Interviewer: The target is a methyltransferase from Serinibacter arcticus.

Target sequence: MHPADRLLVETWATQTQGPVLDAGCGPGHWTHHLTSHGLNAYGIDLTPDFIDHARSTFSRAHFDIADIDHIPHPDDTFALVLSWYSTIHHTPDTIHRPLIEFARVLAPGGVLILGHFAGTSVQAFDHAVTPANQWPTTELAAVAEQAGLTVIETHQRTAPGHRPHGAIVARLDDHEAPVPAQ

Starting minibinder: SKELYRQILILLQMIKDEGIEDGLDEVFKDLKEIIEDEEDEKNKPVLIEEYNKAKENYEEAHRRDR

Predicted structure:
Amino acid sequence: MHPADRLLVETWATQTQGPVLDAGCGPGHWTHHLTSHGLNAYGIDLTPDFIDHARSTFSRAHFDIADIDHIPHPDDTFALVLSWYSTIHHTPDTIHRPLIEFARVLAPGGVLILGHFAGTSVQAFDHAVTPANQWPTTELAAVAEQAGLTVIETHQRTAPGHRPHGAIVARLDDHEAPVPAQ
Amino acid sequence: SKELYRQILILLQMIKDEGIEDGLDEVFKDLKEIIEDEEDEKNKPVLIEEYNKAKENYEEAHRRDR
């Protein structure tokens, strides 16, 4: 974990009460980091071998094989959703899907932390064996707002030898009127 | 499998791109075993090269923390 990213995630995570989701957790290193702060952490990823590693290595967290486009958890469940580079292979036409799911599974007042490739335009680039997309952070933040989140802060970082980095912190506003559960 | 090969390359590229400094020791151990078991002669050299690049970046970041 880059020190700035650890600080960002820790700053918001230590202010949360309730379960947390690492959406696209890979081998589980962020999910485990969240448990080291006493959080009830869940991780999901599509890659079965990564989930097998996560379960065998990080026993204090809960891991499942799942698609972030269809998160197998109820509405209003998580106080925090972490999406750390897990939407980079979504196209401009499909990236709304996980963002809508993040908003759905967040409890009112809950927070999304999203890490992404930053850039001056929405553009695909070759990343490993599959294209990824870069975004101006403000444009990706606007998509998160269209999904029903309120953007609180954005961060950007450049470093030699690394692609530009962006982070978005967005909250599902606390609209406090509890309606009967269905 | 072909999907696992792709996901490993994505993960290794992410490690290099993010400059990850810690928390991946067990991940690198498991990836080394998976890569050593790869039977496809076209895939295995690619995995080894990307593994070595990502591991060098990770170990360099650790040394800076000494």

Designer: Every structure here, and every gain, loss or tie, is computed rather than measured.

Interviewer: What would you expect from changing the binder's leucine 11 to aspartate and glutamate 18 to methionine?

Designer: Expect weaker binding, so the starting design remains our reference. Leu11, in the first helix, rests against the target's Pro27 and Phe50, and loop residue Glu18 against its Tyr85. This candidate cannot be placed reliably. A charge in that nonpolar patch is a plausible cause, though neither substitution is isolated.

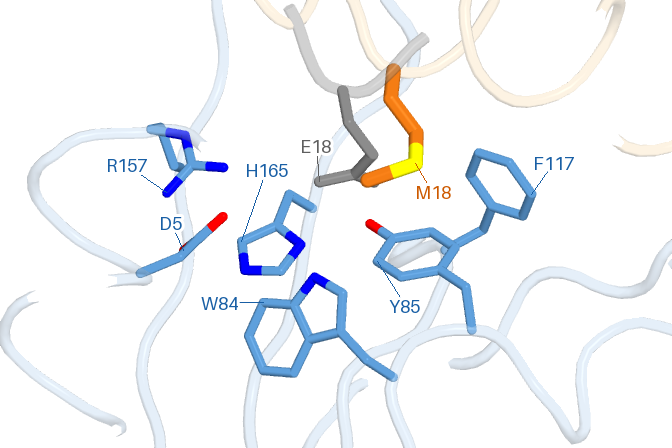
Glutamate 18 to methionine, old side chain gray and new orange, with target residues including Asp5, Tyr85 and Arg157 in blue. Each close-up shows one of several predicted models, with close polar atoms joined by dashes; some don't hold up in repeat predictions, and the text doesn't count them.

Interviewer: Could glutamine 7 to phenylalanine, with glutamate 21 to lysine, cost the binder some grip?

Designer: Yes, the predicted grip loosens greatly. Gln7 in the first helix meets the target's Thr47 and Phe50, while Glu21 in the loop meets its Pro3. No dependable binding arrangement emerges, so the added bulk or the reversed charge could be responsible.

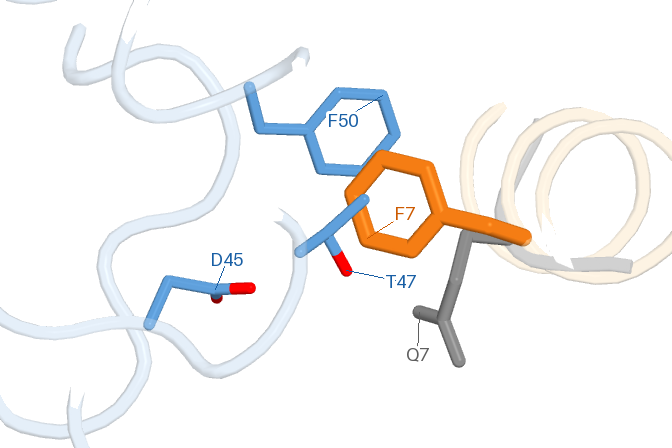
Glutamine 7 to phenylalanine, overlaid on the reference pose, near target Asp45, Thr47 and Phe50.

Interviewer: What is the impact of glutamate 18 to glutamine?

Designer: Predicted binding is about the same, and the reference stands. Glutamine keeps the contact with target Tyr85 and removes a negative charge near target Asp5. Losses elsewhere may offset that relief, including the salt bridge from binder Asp22 to target Arg6.

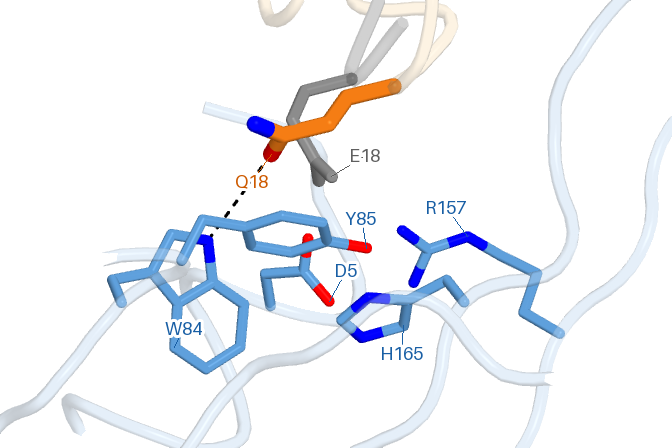
Glutamate 18 to glutamine, near target Asp5, Tyr85 and Arg157.

Interviewer: Gain, loss or no change from glutamine 7 to leucine, glycine 19 to glutamate and aspartate 30 to serine?

Designer: A large predicted loss. Leucine removes a polar group beside target Thr47 and Phe50. In the reference, the loop's Gly19 only grazes the target, and Asp30 in the second helix hydrogen-bonds to target His53. The candidate's placement is uncertain, and I cannot apportion blame.

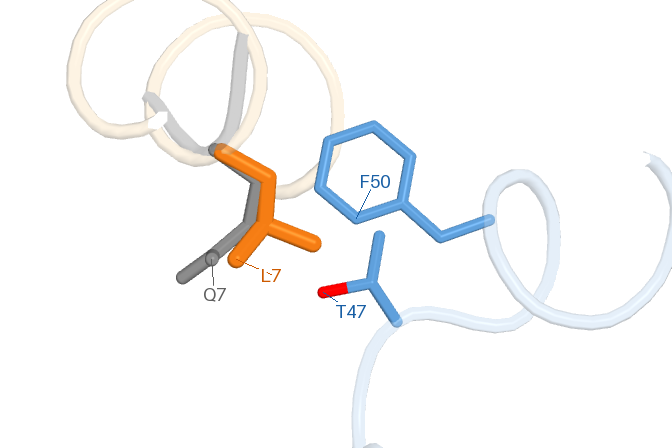
Glutamine 7 to leucine, overlaid on the reference pose, near target Thr47 and Phe50.

Interviewer: Better, worse or tie for glutamine 13 to serine, methionine 14 to proline and glutamate 21 to arginine?

Designer: Far worse, by prediction, with no trustworthy pose. The binder's Gln13 and Met14 both lie against target His127, and Met14 also reaches target Tyr85 and Phe117. Proline probably disrupts the first helix, although the other substitutions may contribute.

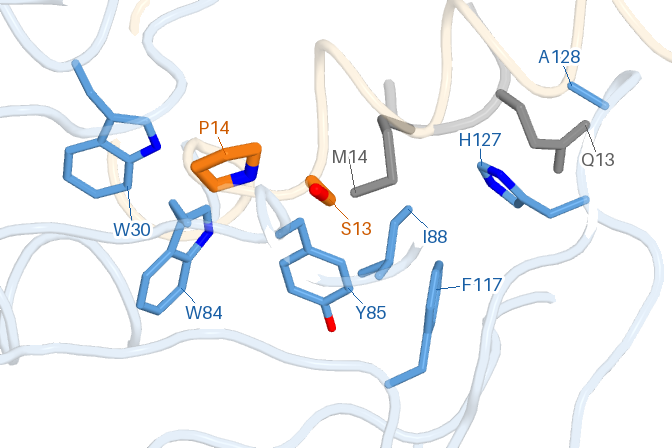
Methionine 14 to proline and glutamine 13 to serine, overlaid on the reference pose, near target Tyr85, Phe117 and His127.

Interviewer: What would you expect from glutamate 21 to lysine alone?

Designer: Expect weaker binding. Glu21 touches target Pro3, whereas the lysine candidate finds no clear placement. A positive charge may be unwelcome near the target's amino terminus and Arg6. The earlier pairing with phenylalanine at binder position 7 fares worse still, suggesting that the ring adds its own penalty.

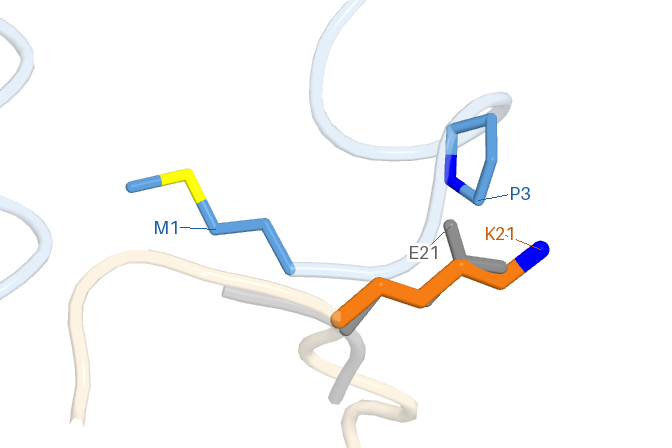
Glutamate 21 to lysine, overlaid on the reference pose, near target Met1 and Pro3.

Interviewer: Could isoleucine 8 to histidine cost some grip?

Designer: Yes, the modelled grip loosens sharply. Ile8, in the first helix, leans on target Phe50, and with histidine no convincing complex forms. A polar ring is probably a poor replacement for hydrocarbon there.

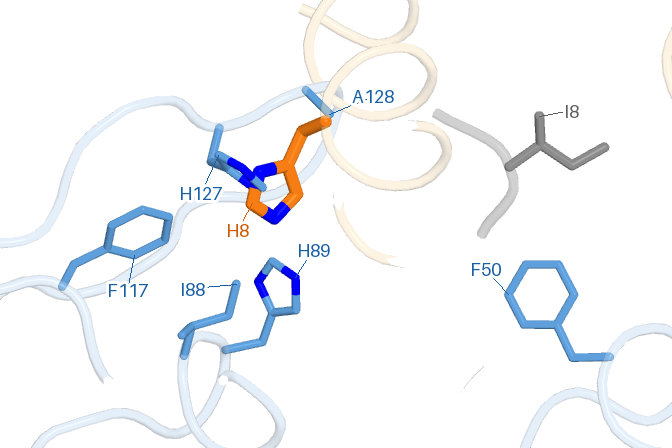
Isoleucine 8 to histidine, overlaid on the reference pose, with target Phe50, His89 and His127.

Interviewer: Identify the impact of isoleucine 20 to aspartate with valine 27 to methionine.

Designer: Computed binding strength increases, making this the reference. In the second helix, Val27 contacts target Pro27 and His53, while the longer methionine reaches target His29, which also gains a hydrogen bond from binder Asp30. Loop position 20 hardly meets the target either way. Either substitution could account for the gain.

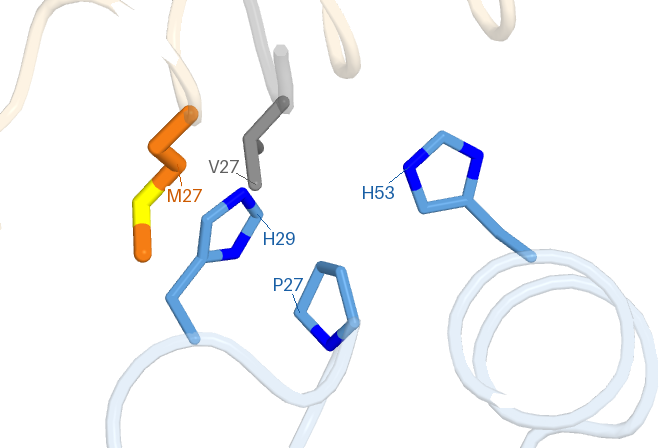
Valine 27 to methionine, near target Pro27, His29 and His53.

Interviewer: Gain, loss or no change from isoleucine 8 to threonine and glutamate 33 to alanine?

Designer: A predicted loss. The smaller threonine only brushes target Phe50, while position 33 in the second helix has no lasting target contact. Together with the histidine result, this suggests that position 8 needs nonpolar bulk.

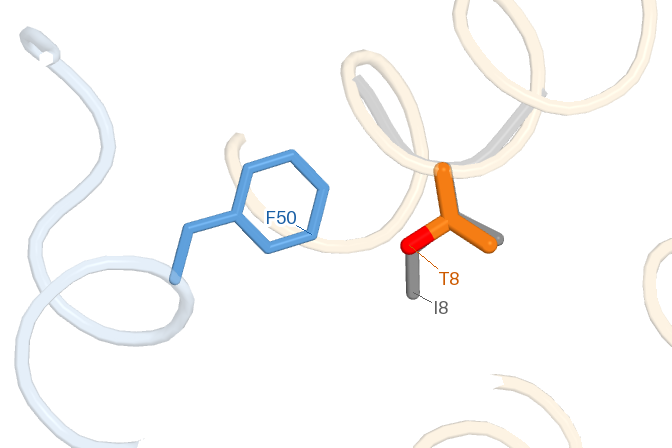
Isoleucine 8 to threonine, beside target Phe50.

Interviewer: How would you tag glutamate 3 to arginine, aspartate 17 to glutamate and glycine 19 to glutamate: better, worse or tie?

Designer: Better in the predictions, and all three enter the reference. Arg3 brings the start of the first helix against target Leu46 and Thr47. At its other end, Glu17 keeps the hydrogen bonds to target His127 and His162 and, perhaps through its extra length, adds a salt bridge to target Arg163. Binder Glu19 also hydrogen-bonds to that His162. The credit cannot be divided.

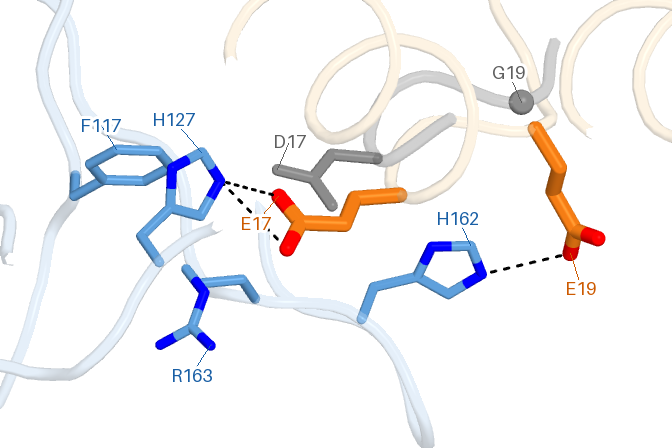
Aspartate 17 to glutamate and glycine 19 to glutamate, near target His127, His162 and Arg163.

Interviewer: What would you expect from leucine 9 to isoleucine, glutamate 21 to valine and methionine 27 to isoleucine?

Designer: Expect much weaker binding, without a settled pose. Leu9 touches target Val129, Glu21 now meets target Met1 and His2, and Met27 meets target His29. Each replacement branches close to the backbone, which may cost reach or, at 9 and 27, helix stability.

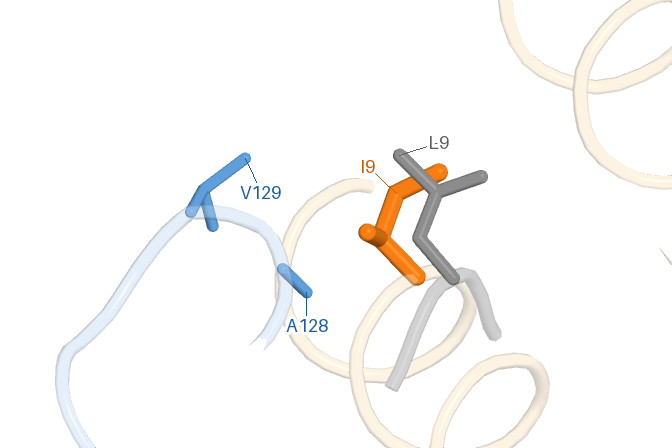
Leucine 9 to isoleucine, near target Ala128 and Val129.

Interviewer: Could glutamine 13 to aspartate cost some grip?

Designer: Yes, the predicted grip loosens greatly. Gln13 lies along target His127 and Ala128. Aspartate hydrogen-bonds to that histidine, but binder Glu17 loses its own bond to it, and binder Asp22 loses a backbone bond to target Met1. The new bond may displace a more useful one.

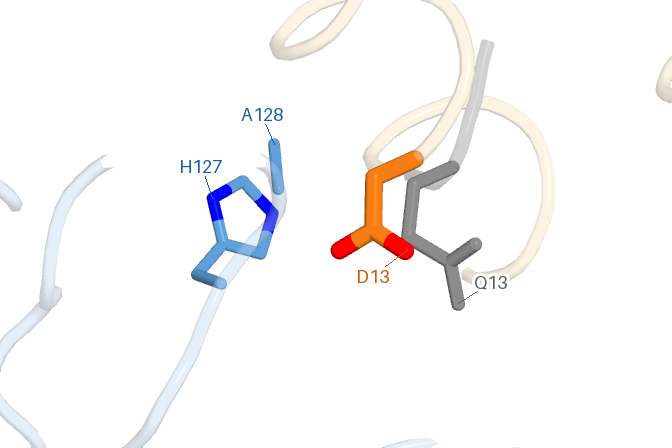
Glutamine 13 to aspartate, near target His127 and Ala128.

Interviewer: Identify the impact of arginine 6 to asparagine, glutamate 17 to histidine and isoleucine 34 to threonine.

Designer: Computed binding strength falls steeply, leaving the pose unresolved. Binder Arg6 contacts target Val129, Glu17 pairs with target Arg163, and Ile34 in the second helix covers target Pro27, Phe50 and His53. Losing charge pairing and nonpolar cover together could explain it.

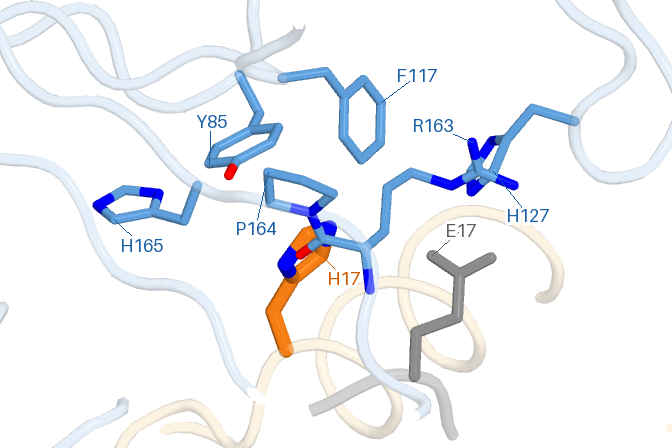
Glutamate 17 to histidine, overlaid on the reference pose, near target His127 and Arg163.

Interviewer: Gain, loss or no change from glutamine 7 to glutamate?

Designer: A predicted gain, and the reference adopts it. Both side chains sit against target Phe50, so the contacts do not explain the improvement. Unlike phenylalanine or leucine, glutamate keeps the original shape and a polar tip.

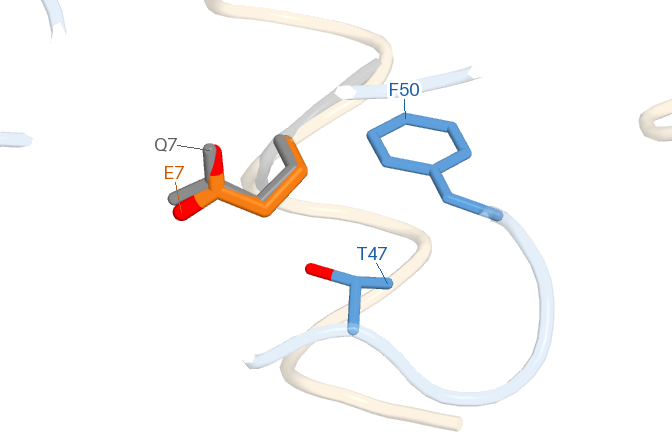
Glutamine 7 to glutamate, near target Thr47 and Phe50.

Interviewer: Better, worse or tie for glutamine 13 to aspartate on this new reference?

Designer: Far worse again, as modelled. Asp13 now makes a salt bridge to target Arg163 as well as bonding to target His127, yet binder Glu17 again loses its bond to that histidine. The two acids, a helical turn apart, may compete for partners.

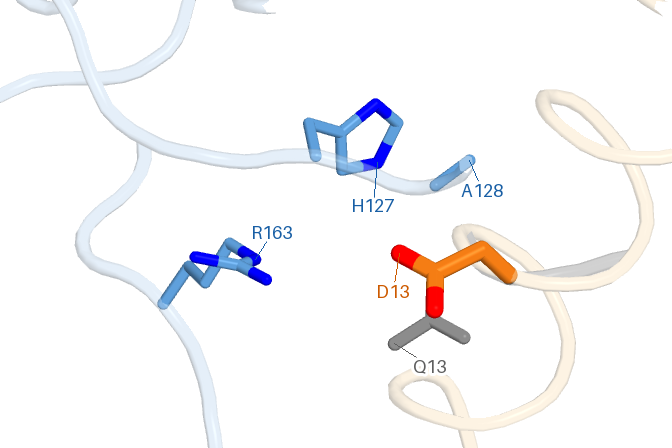
Glutamine 13 to aspartate, near target His127, Ala128 and Arg163.

Interviewer: What would you expect from glutamate 18 to tyrosine?

Designer: Expect much weaker binding. In this reference, Glu18 touches target His2 and forms a salt bridge with target Arg157. Tyrosine trades those for a hydrogen bond to target Tyr85, and binder Asp22 loses its bridge to target Arg6. Bulk and lost charge may both matter, since glutamine's earlier tie comes in a design lacking the Arg157 bridge.

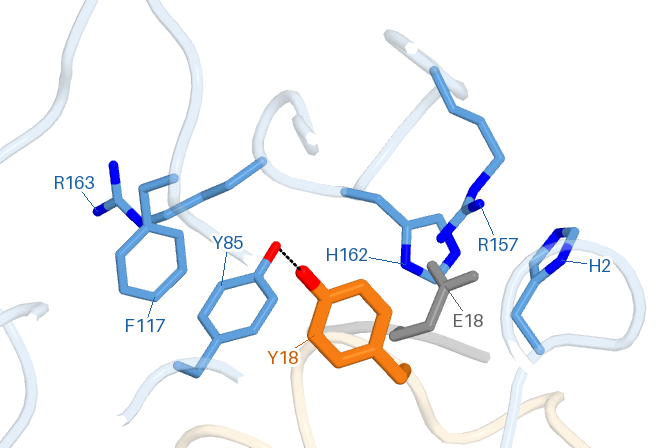
Glutamate 18 to tyrosine, near target His2, Tyr85 and Arg157.

Interviewer: Could aspartate 20 to serine cost some grip?

Designer: Yes, the computed grip loosens. Serine sits more snugly against target His2 and Pro3, but the bridge from binder Asp22 to target Arg6 disappears. Aspartate may help indirectly by shaping the loop.

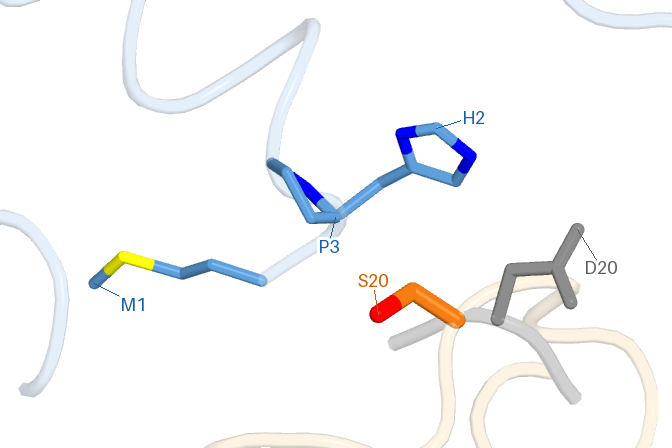
Aspartate 20 to serine, near target Met1, His2 and Pro3.

Interviewer: What is the impact of aspartate 30 to serine?

Designer: Predicted binding strength increases, and this becomes the reference. Serine keeps the hydrogen bonds to target His29 and His53. Binder Glu26 gains a backbone hydrogen bond to that His29, and binder Ile34 gains contact with target Pro27. The smaller side chain may let the second helix settle closer.

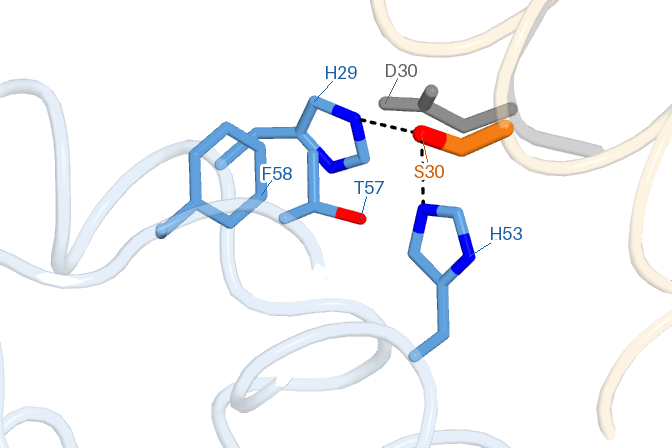
Aspartate 30 to serine, near target His29 and His53.

Interviewer: Which design is best overall?

Designer: This last reference, predicted to bind far better than the start. It carries Arg3, Glu7, Glu17, Glu19, Asp20, Met27 and Ser30.

Final sequence: SKRLYREILILLQMIKEEEDEDGLDEMFKSLKEIIEDEEDEKNKPVLIEEYNKAKENYEEAHRRDR

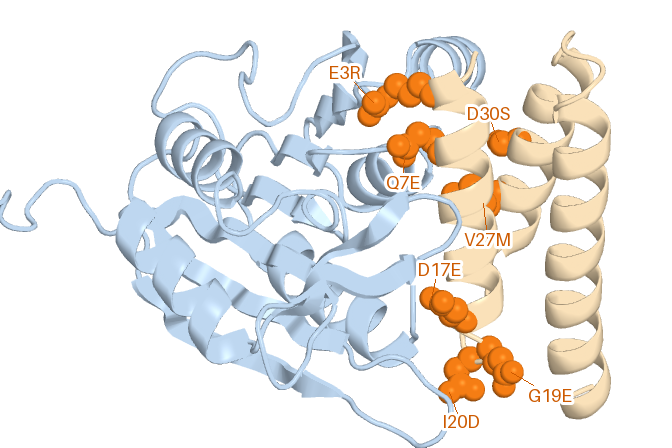
The final complex, target pale blue and binder pale orange, with side chains that differ from the start as orange spheres.

Interviewer: What does this target want from a binder?

Designer: The predictions favor nonpolar cover over the target's Pro27 and Phe50, supplied by binder Leu4, Ile8, Leu11, Met27 and Ile34, with Leu9 against target Val129 and Met14 against target Tyr85. They favor an acidic stretch in which binder Glu17, Glu18 and Asp22 pair with target Arg163, Arg157 and Arg6, supported by acids at 20 and 21. Elsewhere on the binder, they prefer glutamate at 7, neutral glutamine at 13 and a small hydrogen-bonding serine at 30.

They disfavor histidine at 8, aspartate at 13, tyrosine at 18, serine at 20 and lysine at 21. Threonine at 8, aspartate at 11, proline at 14 and hydrophobic residues at 7 also look best avoided, though that evidence comes only from combined substitutions.